Side-chain edits in a minibinder against an HK97 gp10 family phage protein

The target, an HK97 gp10 family phage protein from Negativicutes, had the sequence: MIEMHFNLNELTKLSDDMLAAAKEKFPRKTKAFMGRAGNRMRAKARAAYKADIKHSRTGNLVRGLSRGRPYIYGRDEFSVRVVNKAPHAHLFEHGHVLWAHLPGAKHAVKTERMVKGRHTMAHAEKAFQGEYEGMVDQFVDQLLEEGEIL

The starting 92-residue minibinder had the sequence: EKKPSEKFKEALREFKEHVKKSDSIDDDNKKRAVSILEKLIKKETITPKEIREVVKKILRLIAPPKPGPDFVIKMDLSLLPLLISIFFTYEK

This is the structural model for those sequences.
């Protein structure tokens, strides 16, 4: 069970109806919103990996995408995280130094070449930004409408 | 459209200070949110539509998606009720 902690000193300046909504509805509505936002980001990332990868390895990177459950970090911070858990995801995203067997070498050696990172997750976040703004707008409208009813 | 009450302006100033103190908001976004709030505090008249749009703009600034190796959205739960209360303080 996620337990949310509100700073009630700031909330004493709200109407009784708004305080009741904050204690009962905002945690659930915020959790639902954060979950939806994470799912939409994961969908964008999935599409971006499919576009960036032409070979059978797409399955491993796509299967590595996961939305964590929304959670409270610290006292007051509600977070949702989409990560890629595939073993090589960080190398795919950020690049790495190429190791190669040079002519005459018995072992692979570090070269001066870099394999360029794809930044697939970063591109997916940028592509998501407009959709996220719409989701925020709808979330605000939902919260305001429910507060007016109360 | 009506002239904002002093109670409403006080709520805006209080929220502005909470934005400044937050550890979860990027400095550029803090500056933008504070600027929006300061402009609103100075307006002679404000419509409910303007308040609703300000609430949306501010929430986008305080809880943006963050770039990086992971996709993360963070929401300051002490700020969200205060931000929504601005709208209801105006309505009263």

In the starting complex, the binder's strand (positions 71 to 76) paired with the target's strand at F78, V80 and V82, beside a hydrophobic groove lined by target M34, M41, F128 and Y132. The binder's third helix lay along the target helix bearing D137, V140 and D141, and its fourth helix met target M18, F26 and L144. All structures and outcomes described here are computational predictions, not laboratory measurements. Each mutant was built on, and compared with, the best design so far, called the baseline.

The first mutant combined H to Y at position 18, I to L at 73 and K to H at 74, and the model suggested that it hindered recognition of the target. On the binder's strand, L73 reached target F128 but left M34, while H74 lost the salt bridge to target E77. Binder Y18 gained contact with target F6, and the binder shifted. Either strand edit could have been costly.

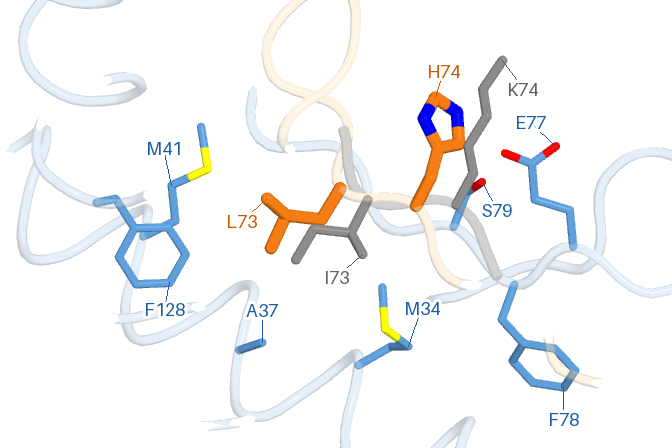
Binder edits I73L and K74H near target M34, E77 and F128, with old side chains gray, new ones orange and target residues blue. Each close-up shows one of several predicted models, with close polar atoms joined by dashes; a bond that most other predictions lack is treated as absent in the text.

Changing R to F at position 60 and L to A at 82 left the baseline with a large predicted advantage. In the third helix, F60 still touched target E133 and V136 but could not replace arginine's salt bridge to D137, and the binder moved. Position 82 had no lasting target contact either way, which points toward the lost charge without proving it.

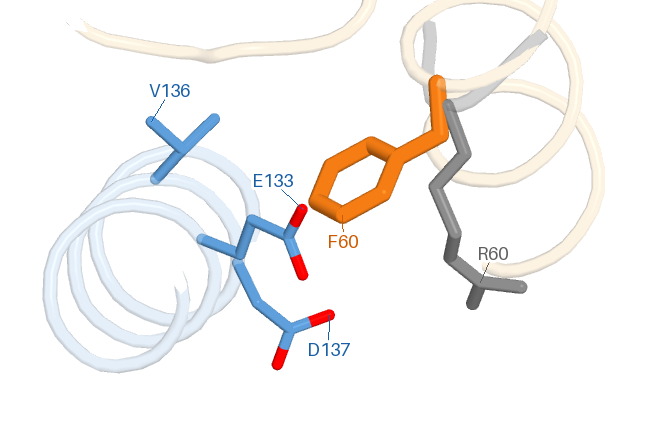
R60F beside target E133, V136 and D137, with the old binder overlaid on the new pose.

With P to W at position 81 and S to V at 85, predicted affinity did not depart from the baseline. In the fourth helix, W81 kept contact with target A22 but lost F26, while V85 settled against target M18. The added hydrophobic bulk brought no net benefit.

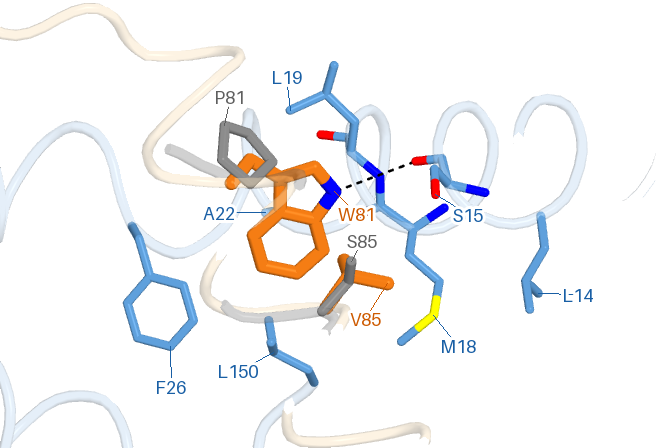
P81W and S85V near target M18, A22 and F26.

The predicted effect of L to F at position 80, I to F at 84 and F to H at 88 was strongly detrimental. Binder F80 lost target L143, F84 lost target M18 and F26, and H88 exchanged a patch including target M18 and L144 for L150. The binder shifted, perhaps because the new rings fitted this hydrophobic surface poorly.

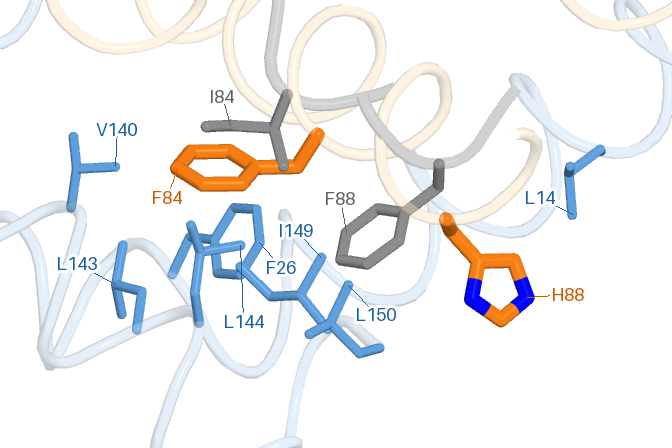
I84F and F88H near target F26, L143, L144 and L150.

The mutant with F to S at position 71 and L to I at 82 looked like a step backward in the model. Binder S71 preserved the backbone hydrogen bond to target V82 but gave up the ring's contacts with M41, E125 and F128. Binder I82 reached target M4 and F6 as the complex rearranged, apparently too little to compensate for the vacated pocket.

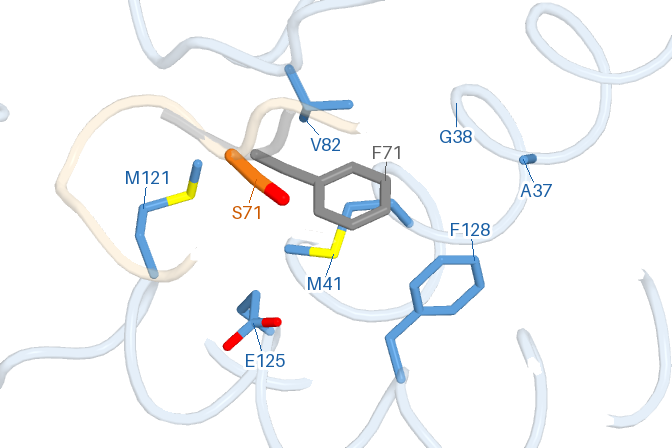
F71S near target M41, V82, E125 and F128.

The mutant with S to K at position 24 and F to L at 71 was predicted to bind more strongly than the baseline. In a binder loop, K24 formed a salt bridge with target D76, where serine had only grazed neighbouring E77. Binder L71 retained the strand pairing and contact with target M41, trading F128 for M121. Either could explain the gain, and both edits were carried forward.

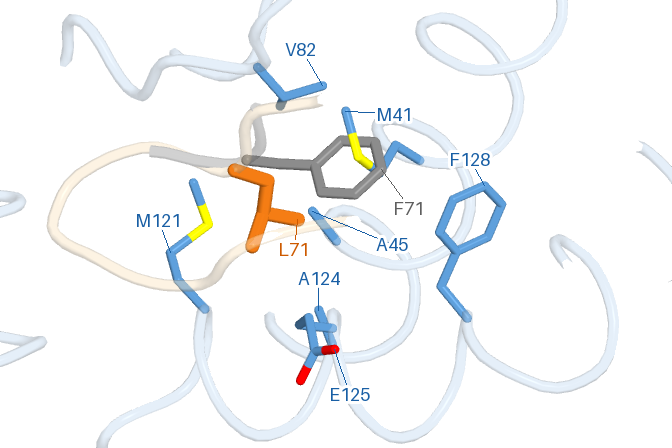
F71L near target M41, M121, E125 and F128.

The model suggested that P to V at position 67, D to G at 70 and K to R at 74 together enhanced recognition. In the loop before the binder's strand, proline had touched only target E125, whereas V67 also met F128, Q129 and Y132 and made a backbone hydrogen bond to Q129. Binder G70 replaced a salt bridge to target R81 with backbone hydrogen bonds to R81 and E125. Binder R74 gave up the salt bridge to target E77 but lay across Y73, E77 and S79, hydrogen bonding to S79. Removing proline and introducing glycine may have let the loop seat more closely as the binder moved. This mutant became the baseline.

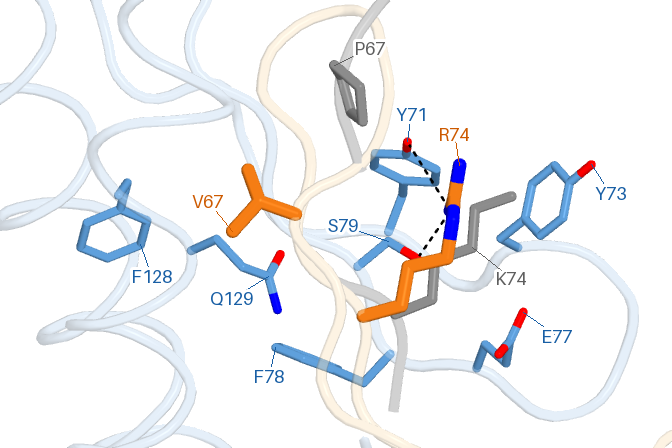
K74R and P67V near target Y73, E77, S79, F128 and Q129.

Changing E to V at position 14 and E to K at 91 produced a predicted tie. In the first helix, V14 lost glutamate's contact with target K13. In the fourth, K91 removed a like-charge pairing with target E148 but formed no salt bridge. The effects may have been small or have cancelled.

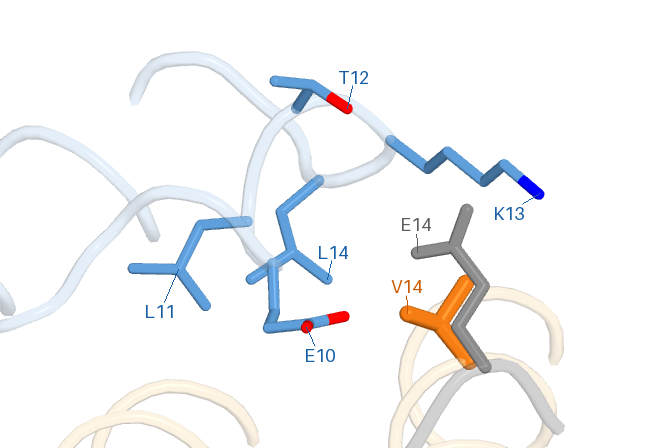
E14V near target K13 and L14.

With V to I at position 67 and G to M at 70, predicted affinity declined steeply. Binder I67 touched the same residues as valine but lost the backbone hydrogen bond to target Q129. Binder M70 lost glycine's bonds to target R81 and E125 and merely brushed V82. The loop's fit probably depended on a backbone shape that the larger residues disturbed.

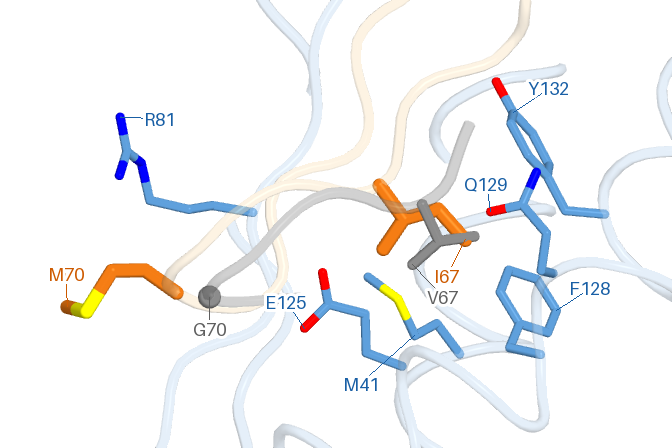
V67I and G70M near target R81, E125 and Q129.

The predicted effect of H to S at position 18 and L to M at 77 was neutral. Binder S18 lost histidine's contact with target E10. Just past the strand, M77 exchanged target F6 for P27 and T30 while keeping F78 and the backbone bond to D76, suggesting that either hydrophobic side chain could serve.

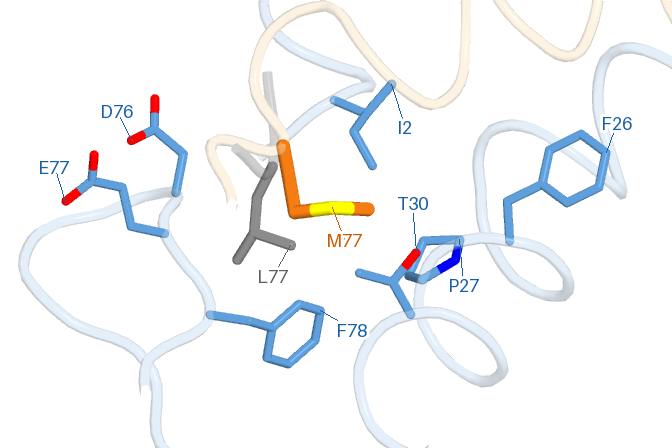
L77M near target P27, T30, D76 and F78.

The mutant with F to I at position 88 and K to Q at 92 looked no different from the baseline in the model. Binder I88 touched target M18 and G147 in place of L150, and the terminal Q92 hydrogen bonded to the backbone of target G147. These new contacts at the binder's end brought no net gain.

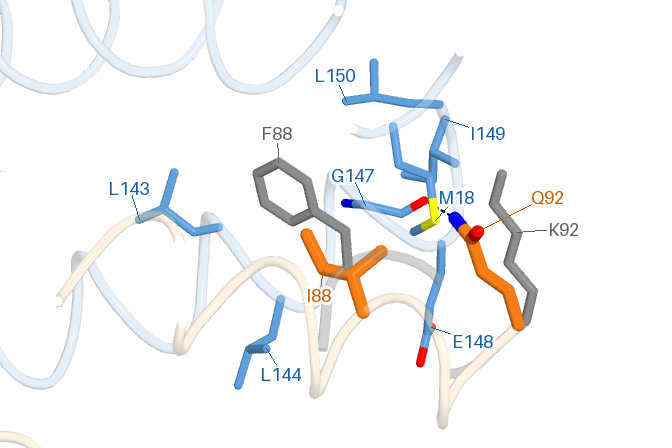
F88I and K92Q near target M18, G147 and L150.

The mutant with L to F at position 71, R to E at 74 and F to Y at 87 was predicted to bind less strongly than the baseline. Binder F71 regained target F128 but lost a backbone bond to E125, and Y87 gained a hydrogen bond to target E148. Binder E74 lost target Y73, E77 and the hydrogen bond to S79. A negative charge near target E77 was a plausible liability, although it was not tested alone.

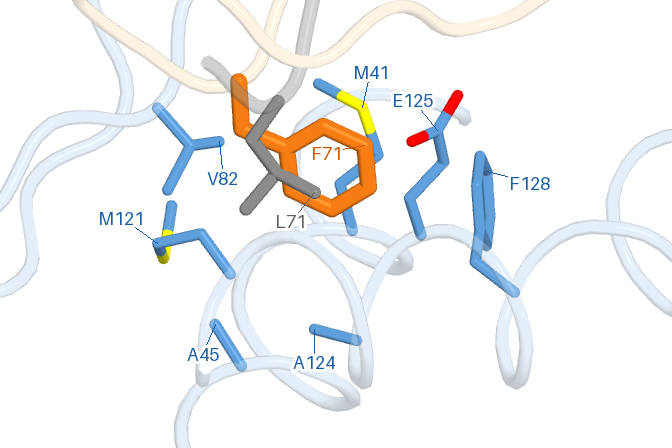
L71F near target M41, E125 and F128.

The model suggested that S to T at position 78 and L to I at 80 improved recognition. Serine had hardly reached target D76, whereas binder T78 hydrogen bonded to it and touched target L8, a pairing suited to threonine's hydroxyl and methyl groups. Binder I80 lost leucine's faint contact with target F26, so any contribution was probably indirect. Both edits entered the baseline.

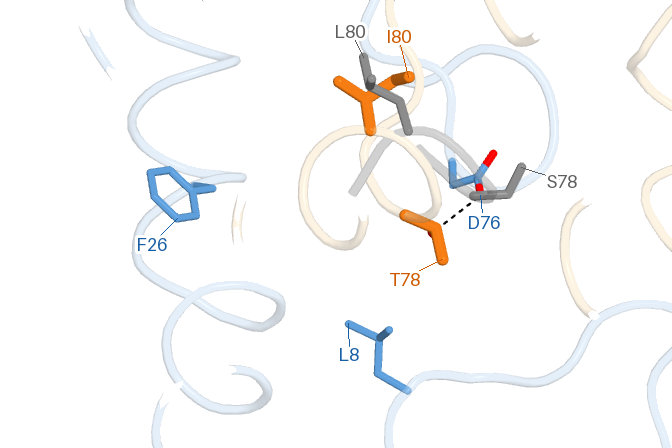
S78T and L80I near target L8, F26 and D76.

Changing R to H at position 52 and T to Y at 78 gave neither design a predicted advantage. In the third helix, H52 replaced salt bridges to target D141 and E145 with a hydrogen bond to D141. Binder Y78 still touched target L8 and D76 but lost its hydrogen bond. Neither lost interaction therefore appeared essential.

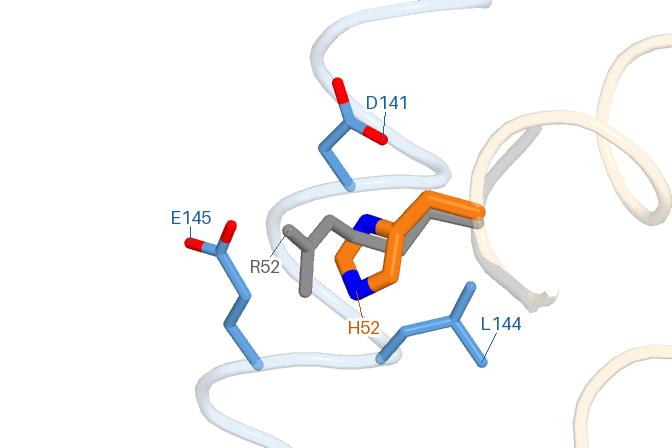
R52H beside target D141, L144 and E145.

With K to Q at position 7 and R to K at 74, predicted affinity fell below the baseline. In the first helix, Q7 left target S15 for M18 and the backbone of K13. Binder K74 recovered the salt bridge to target E77 but lost Y73 and S79, suggesting that arginine's broad, hydrogen-bonding end offered more than charge alone.

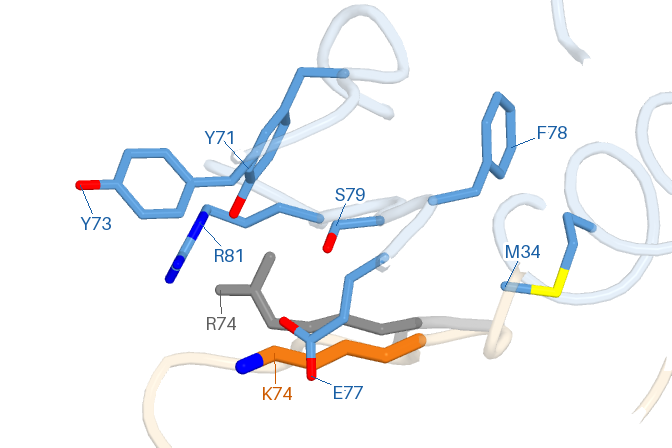
R74K near target Y73, E77 and S79.

The predicted effect of I to L at position 73 and E to Q at 91 was severely detrimental. Binder L73 again exchanged target M34 for F128, and the third helix lost contacts with target V136 and V140. Binder Q91 gained a hydrogen bond to the backbone of target L144. Both mutants carrying L73 fared worse, which implicates the loss of isoleucine, whose branching suits a strand and may fit this groove better.

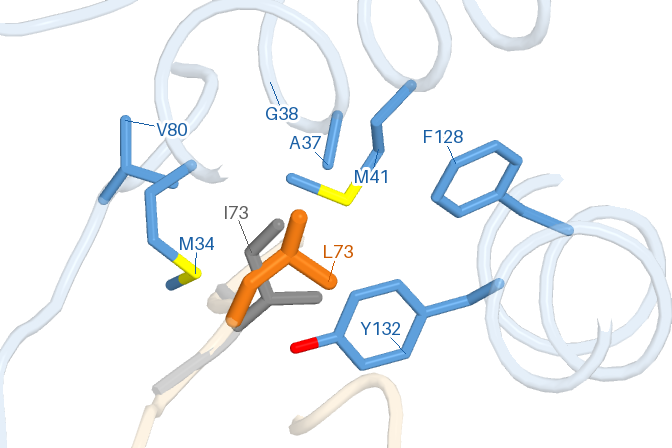
I73L near target M34, M41, F128 and Y132.

The best design overall carried S24K, P67V, D70G, F71L, K74R, S78T and L80I. It was predicted to bind far better than the starting design, with a confidently modelled interface.

Its sequence was: EKKPSEKFKEALREFKEHVKKSDKIDDDNKKRAVSILEKLIKKETITPKEIREVVKKILRLIAPPKVGPGLVIRMDLTLIPLLISIFFTYEK

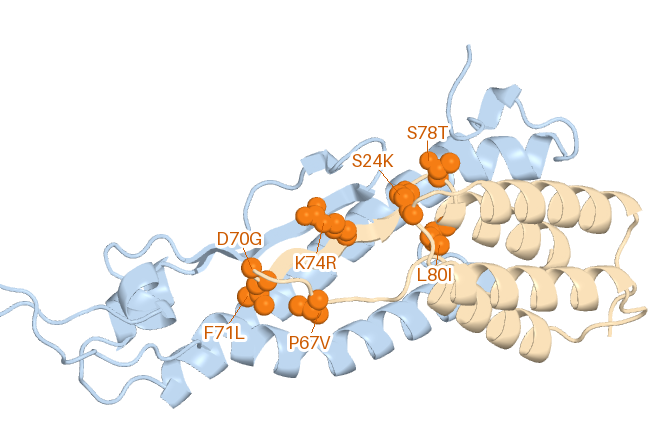
The final complex, with the target pale blue, the binder pale orange and side chains that differ from the start as orange spheres.

Because edits came in groups, individual preferences remain inferences. The predictions favor a binder strand paired with the target's edge from D76 to V82, with leucine at 71 against target M41 and M121, isoleucine at 73 against target M34, and arginine at 74 across target Y73 and S79. They favor valine at 67 and glycine at 70, with the loop's backbone bonding to target R81, E125 and Q129. Around this core, they favor lysine at 24 and threonine or tyrosine at 78 near target D76, arginine at 60 facing target D137, and isoleucine at 80 and 84 in the fourth helix. Positions 52, 77, 81, 85 and 92 appeared more tolerant. The predictions argue against serine at 71, leucine at 73, replacing arginine at 60 or 74, enlarging the loop at 67 and 70, and placing phenylalanines at 80 and 84 together with histidine at 88.